# Shaping a minibinder for a Cucurbitaceae S-protein homolog

The target, an S-protein homolog from Cucurbitaceae: MASNNGKIKSQETGPELPKPHEPLVTFHKFNIRIYNELQMYLLDSHCYSKDDDLGTKVLYPNDEQSWSFRGNWLGTTNFHCKLEWENGYLEFDAFSNDVKFLTNFCAKSSCCWSARQDGVYLTNQNGQVVFNQNWEMIRT

The starting binder, 64 residues long: VARRRKLSKAEKREFLLQYIERNGLTPEQARKKPRAYAFLRQAAGDDDELEILRLFRRRRRRRR

Computed backbone of the complex, before any changes:
Amino acid sequence: MASNNGKIKSQETGPELPKPHEPLVTFHKFNIRIYNELQMYLLDSHCYSKDDDLGTKVLYPNDEQSWSFRGNWLGTTNFHCKLEWENGYLEFDAFSNDVKFLTNFCAKSSCCWSARQDGVYLTNQNGQVVFNQNWEMIRT
Amino acid sequence: VARRRKLSKAEKREFLLQYIERNGLTPEQARKKPRAYAFLRQAAGDDDELEILRLFRRRRRRRR
């Protein structure tokens, strides 16, 4: 709110004013975490954006991958992740400029994902770890 | 939320050795299954990969 619409007269009355860039993301620092909560399995995590490819990381049980970044000038920074383990596969956006995602799941600019054997989970604004989606079948 | 305790270095080695045995991985099989071997290489790192393979050979000699 401070750096977004409150200081710029042009948008003080239009709540659905479709800014091409989201002030929530532009130049703001975020942290993403991918937690391996698979009990007996390695987790393969490959996350990337248009500007940064983090490479493949393999996480032991109970380990995490964590990284920080600032949103780009246009507020369009997106991180796409591919997670894979012996019994599951998933491709998803671990970070996007979606307002509902940022508001509900990136409290204090920290987005926390957890891989569990029954699905992928995401921490909400109240600190509760909530089911997000199922694993897909392993690709051949 | 209470997270499970992270594995120690020794526990990670033991986990990887058991993982290798469970999946029947040998150097020859790793060449035929590049993704499975890439998992272990990334988890082990270059230096740790050699160390794990040495431990695996030692363990088989001692009938672990």

The target site combines a largely hydrophobic patch (M40, Y41, L42, V58, Y60, P61) with acidic residues (D44, D63, E84, E86). The binder faces it with an N-terminal loop and helices 1 and 3. Below, residues belong to the binder unless marked as the target's.

All structures and outcomes come from computer predictions and their comparison, not from measurement. Each step makes replacements in the current lead, the best design so far.

## Step 1

Problem: What does R5Q+L7I+L16F do to the starting design?

Solution: Computed binding goes down, so the starting design stays. In its loop, R5 makes a backbone hydrogen bond to target N62 and L7 rests on target P61, while L16 in helix 1 meets target L42 and Y60. The variant has no reliable placement, leaving the cause open.

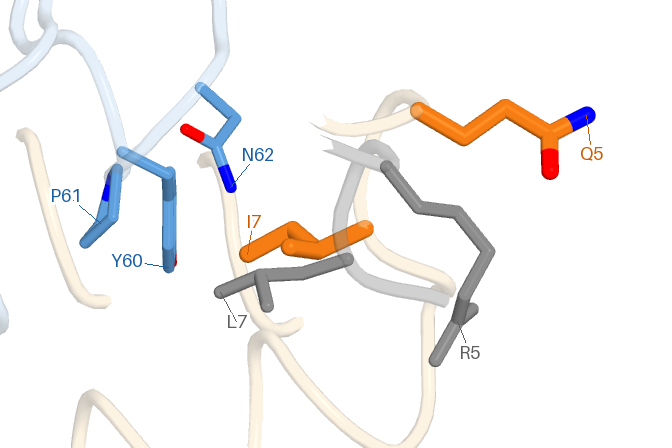
L7I and R5Q near target Y60, P61 and N62, with old side chains gray, new ones orange and target residues blue. Here and below, any dashes link polar atoms that lie close in one sampled model; the text follows the consensus of the predictions, so the two can differ.

## Step 2

Problem: How does F15V+F39H fare?

Solution: Computed binding goes up sharply, making this the current lead. V15 in helix 1 keeps phenylalanine's contacts with target M40, L42, Y60 and P61, dropping target Y41. In helix 3, H39 stays against target D44 and V58, leaves target E84 and adds a hydrogen bond to target D44. An easier fit at 15 or a polar partner for the acid could explain the gain, which comes despite lost R3 contacts.

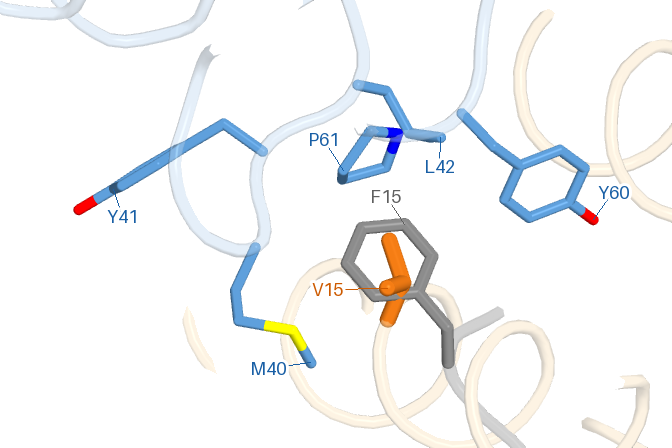
F15V beside target M40, Y41, L42, Y60 and P61.

## Step 3

Problem: What follows from N23Q+A38R+A43F?

Solution: The trio is predicted to be beneficial and is carried forward. The longer Q23 hydrogen-bonds to target E86, which asparagine only grazed. Unlike alanine, R38 reaches target T56 and V58 and forms a salt bridge with target D44. These additions plausibly outweigh position 43 losing its packing and its backbone hydrogen bond to target Y60.

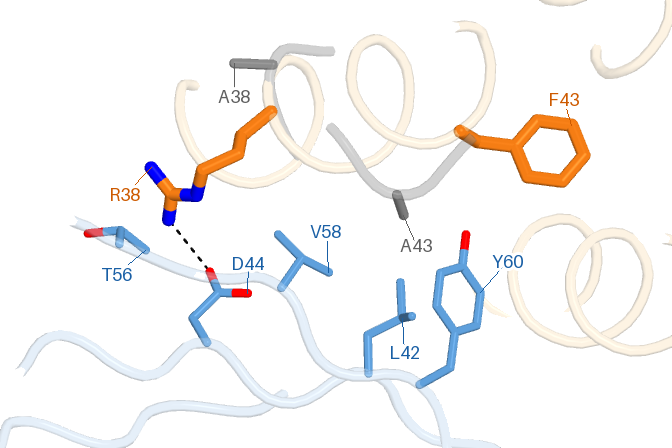
A43F and A38R with target L42, D44, T56, V58 and Y60.

## Step 4

Problem: What is the effect of Y19M+H39R?

Solution: Computed binding goes down steeply, and the pair is dropped. In the current lead, Y19 lies against target L42 and E86, and H39 hydrogen-bonds to target D44. Flexible chains may substitute poorly for these rings, but the variant's position is too uncertain to tell.

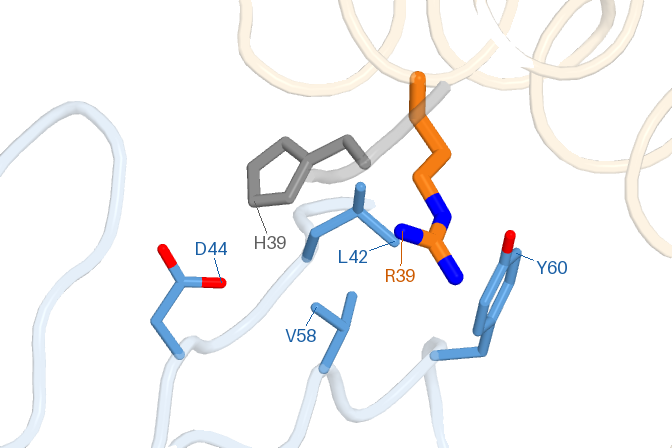
H39R near target L42, D44, V58 and Y60.

## Step 5

Problem: How does R3Y+Y19H+R22M compare?

Solution: It is predicted to be strongly deleterious and is set aside. M22 still touches target Y41 but lacks arginine's salt bridge to target E86 and hydrogen bond to the target M40 backbone. H19 keeps target L42 but loses target E86. Since R3 had little contact left, the helix 1 losses are the likelier cause.

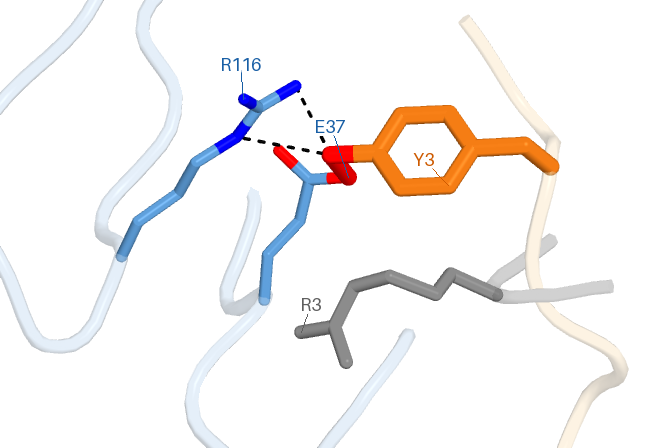
R3Y near target E37 and R116, with the old binder laid onto the new pose.

## Step 6

Problem: What happens with V15W+Q23T+R38N?

Solution: Computed binding goes far down, so the current lead stands. No dependable pose emerges. Tryptophan may crowd the patch that valine fits, while the shorter T23 and N38 may fall short of target E86 and D44.

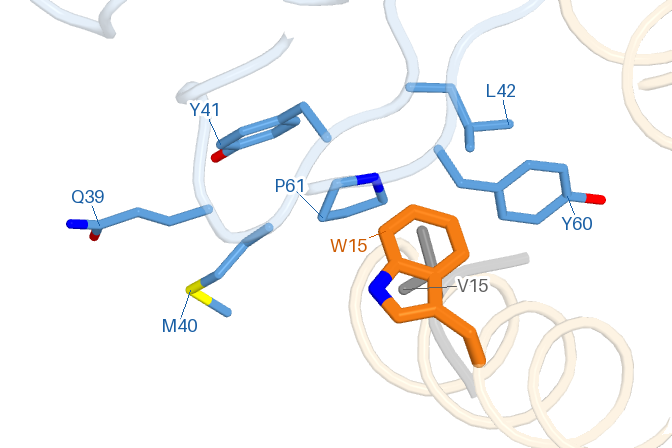
V15W among target M40, Y41, L42, Y60 and P61.

## Step 7

Problem: What comes of K12R+V15L+F43G?

Solution: The set is predicted to be highly deleterious and is discarded. R12 retains lysine's contacts with target Y60 and D63, and G43 restores a backbone hydrogen bond to target Y60. L15, however, loses valine's contact with that ring, and R22 and R38 each lose some packing. Leucine may fit less well, though its effect is not isolated.

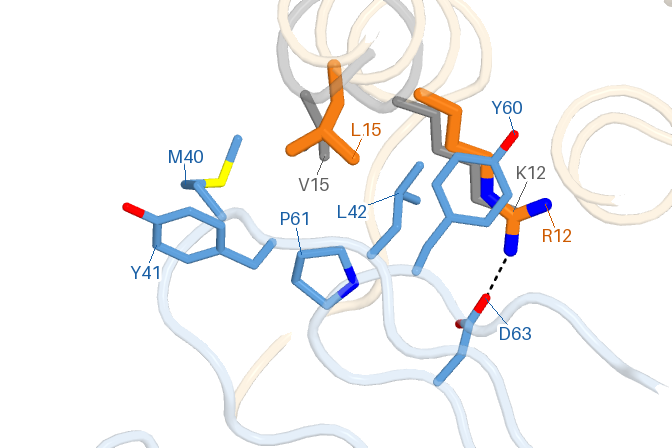
V15L and K12R with target M40, L42, Y60, P61 and D63.

## Step 8

Problem: How does K12R+V15A turn out?

Solution: Computed binding goes down heavily, and neither replacement is kept. The variant cannot be placed with confidence. Alanine may be too small to cover target M40, L42, Y60 and P61, but K12R, shared with step 7, could also be responsible.

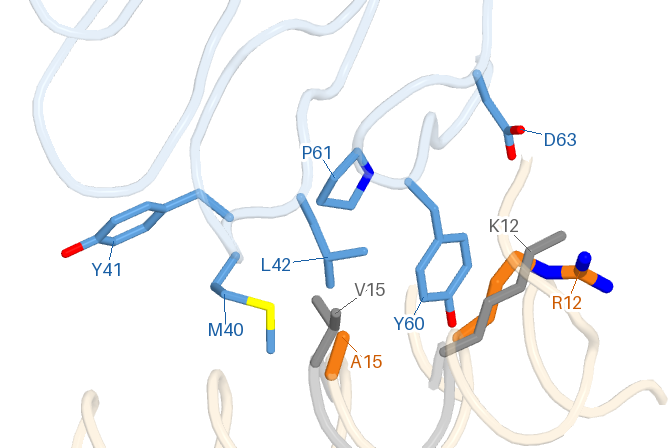
V15A and K12R laid onto the earlier design's pose, near target M40, L42, Y60, P61 and D63.

## Step 9

Problem: What does L7A+F43W change?

Solution: It is predicted to be strongly deleterious, leaving the current lead in place. A7 loses leucine's contact with target P61, while W43, like phenylalanine, only brushes target Y60. Hydrogen bonds from R5 to target N62 and Q42 to target V58 also disappear. The loop may loosen, with the larger ring offering nothing in return.

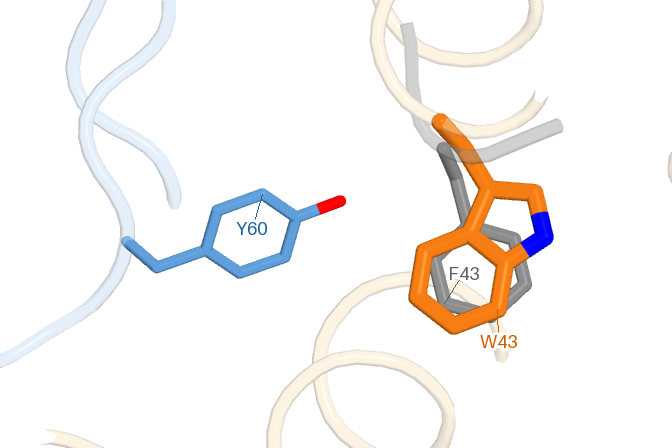
F43W beside target Y60.

## Step 10

Problem: What results from Y19N+R35L+R38N?

Solution: Computed binding goes down sharply, and the variant is dropped. Both arginines' salt bridges to target D44 vanish, along with nearly all their packing. N19 keeps target L42, but it and Q23 lose their contacts with target E86. Poorer pairing with the target's acids is a likely explanation.

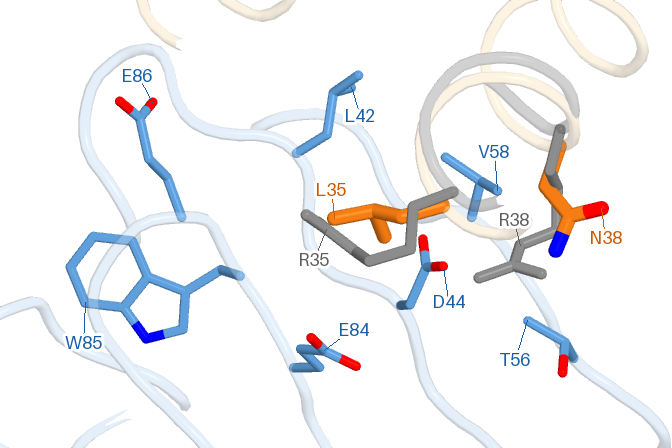
R35L and R38N with target D44, T56, V58, E84, W85 and E86.

## Step 11

Problem: How does the design respond to K6A+V15R+L16R?

Solution: The combination is predicted to be very deleterious and is not adopted. K6 and L16 made only marginal contacts, whereas V15 sat on the target's hydrophobic patch. Burying a long, charged chain there is probably costly, though there is no trustworthy pose to confirm it.

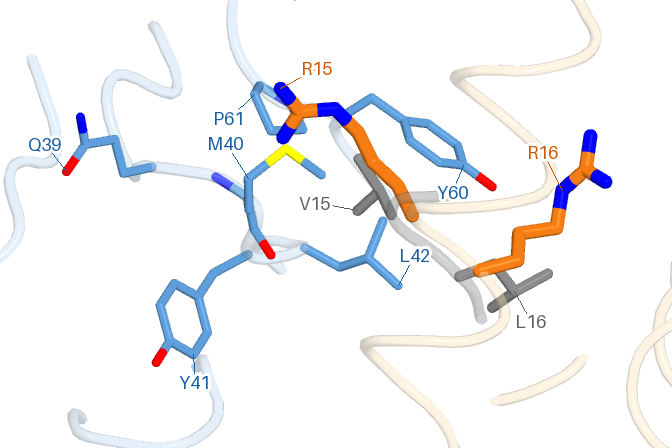
V15R and L16R laid onto the earlier design's pose, near target M40, L42, Y60 and P61.

## Step 12

Problem: What about R3K+L7P?

Solution: The pair is predicted to be neutral, so the current lead remains. K3 makes no lasting contact, and P7 meets target D63 where leucine met target P61. The R5 hydrogen bond to target N62 and K12 salt bridge to target D63 are lost, suggesting that this edge tolerates rearrangement.

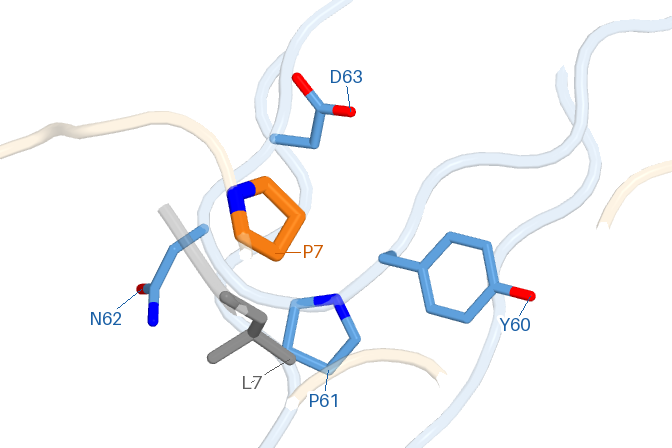
L7P near target Y60, P61, N62 and D63.

## Step 13

Problem: What is the outcome of H39K+Q42V?

Solution: Computed binding stays about level, and the pair is not kept. K39 trades histidine's hydrogen bond to target D44 for a salt bridge, perhaps serving the same role with less packing. V42 still rests on target V58, without glutamine's hydrogen bond to its backbone.

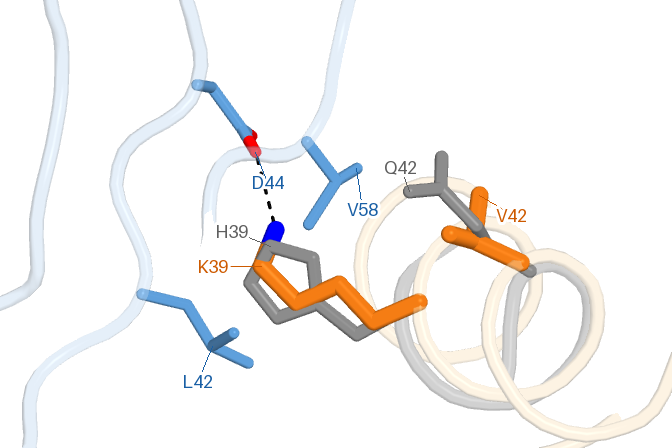
H39K and Q42V with target L42, D44 and V58.

## Step 14

Problem: How does Q18L+Q42D fare?

Solution: Computed binding goes up, and this becomes the current lead. L18 in helix 1 settles against target M40, which glutamine hardly reached. D42 keeps contact with target V58 but loses the hydrogen bond to its backbone. The new hydrophobic contact is the more plausible benefit, although neither replacement is tested alone.

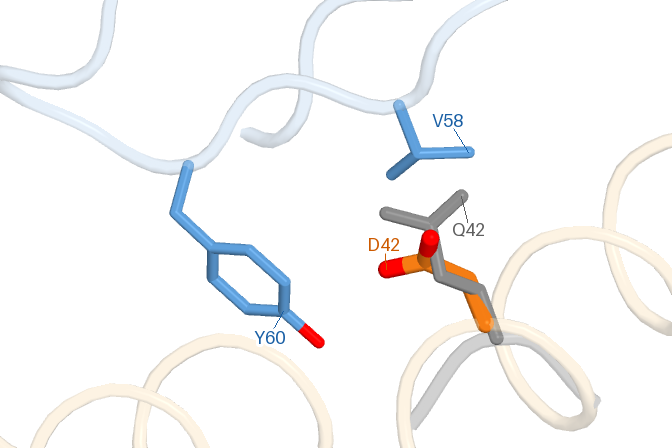
Q42D beside target V58 and Y60.

## Step 15

Problem: What does R5G+Y37A do?

Solution: It is predicted to be neutral and is not carried forward. G5 preserves the hydrogen bond to target N62, which uses the binder's backbone and needs no side chain. Position 37 has no stable target contact either way. L18 slips off target M40 without evident cost, which tempers the explanation for step 14.

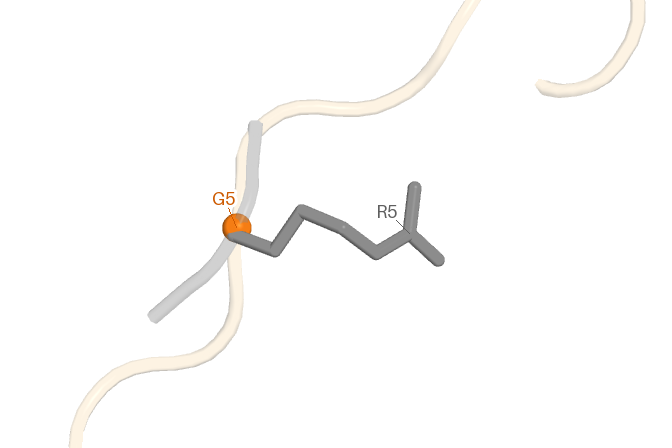
R5G, with no target residue close enough to be drawn.

## Step 16

Problem: What follows from L16M+Y19E?

Solution: Computed binding goes far down, so the current lead holds. Both new side chains touch target L42, but E19 puts a negative charge beside target E86, where tyrosine had packed. R22 loses its salt bridge and Q23 its hydrogen bond to that acid, suggesting that repulsion disrupts the whole cluster.

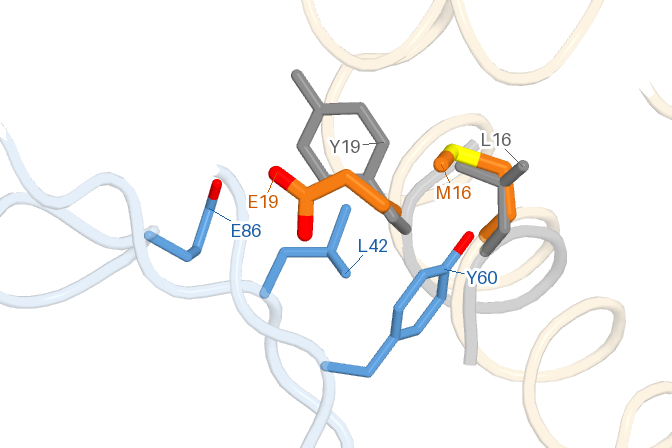
Y19E and L16M with target L42, Y60 and E86.

## The resulting design

The best design comes from step 14 and carries F15V+Q18L+N23Q+A38R+F39H+Q42D+A43F. Its predicted binding is far better than the start's, and its interface is modelled with confidence.

Its sequence: VARRRKLSKAEKREVLLLYIERQGLTPEQARKKPRAYRHLRDFAGDDDELEILRLFRRRRRRRR

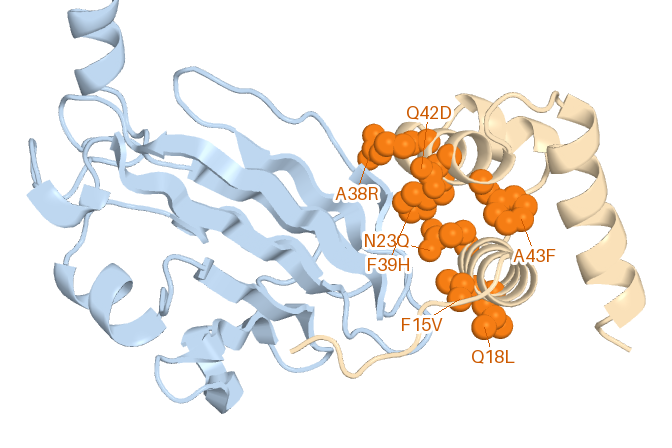
The whole final complex, target pale blue and binder pale orange, with side chains that differ from the start as orange spheres.

## What this target wants

Because replacements always came in groups, these preferences are inferences. On helix 1, the predictions favor a compact hydrophobic residue, valine, at 15 against target M40, L42, Y60 and P61, possibly helped by leucine at 18. They also favor an aromatic Y19, a positive R22 and a hydrogen-bonding Q23 around target E86.

On helix 3, they favor arginines at 35 and 38 and histidine or lysine at 39, all engaging target D44. Position 42 accepts several side chains against target V58. The loop tolerates some change, though position 7 may need to stay in contact with the target.

The predictions argue against bulky, tiny or charged residues at 15, an acid at 19, and removing the positive partners of target D44 and E86.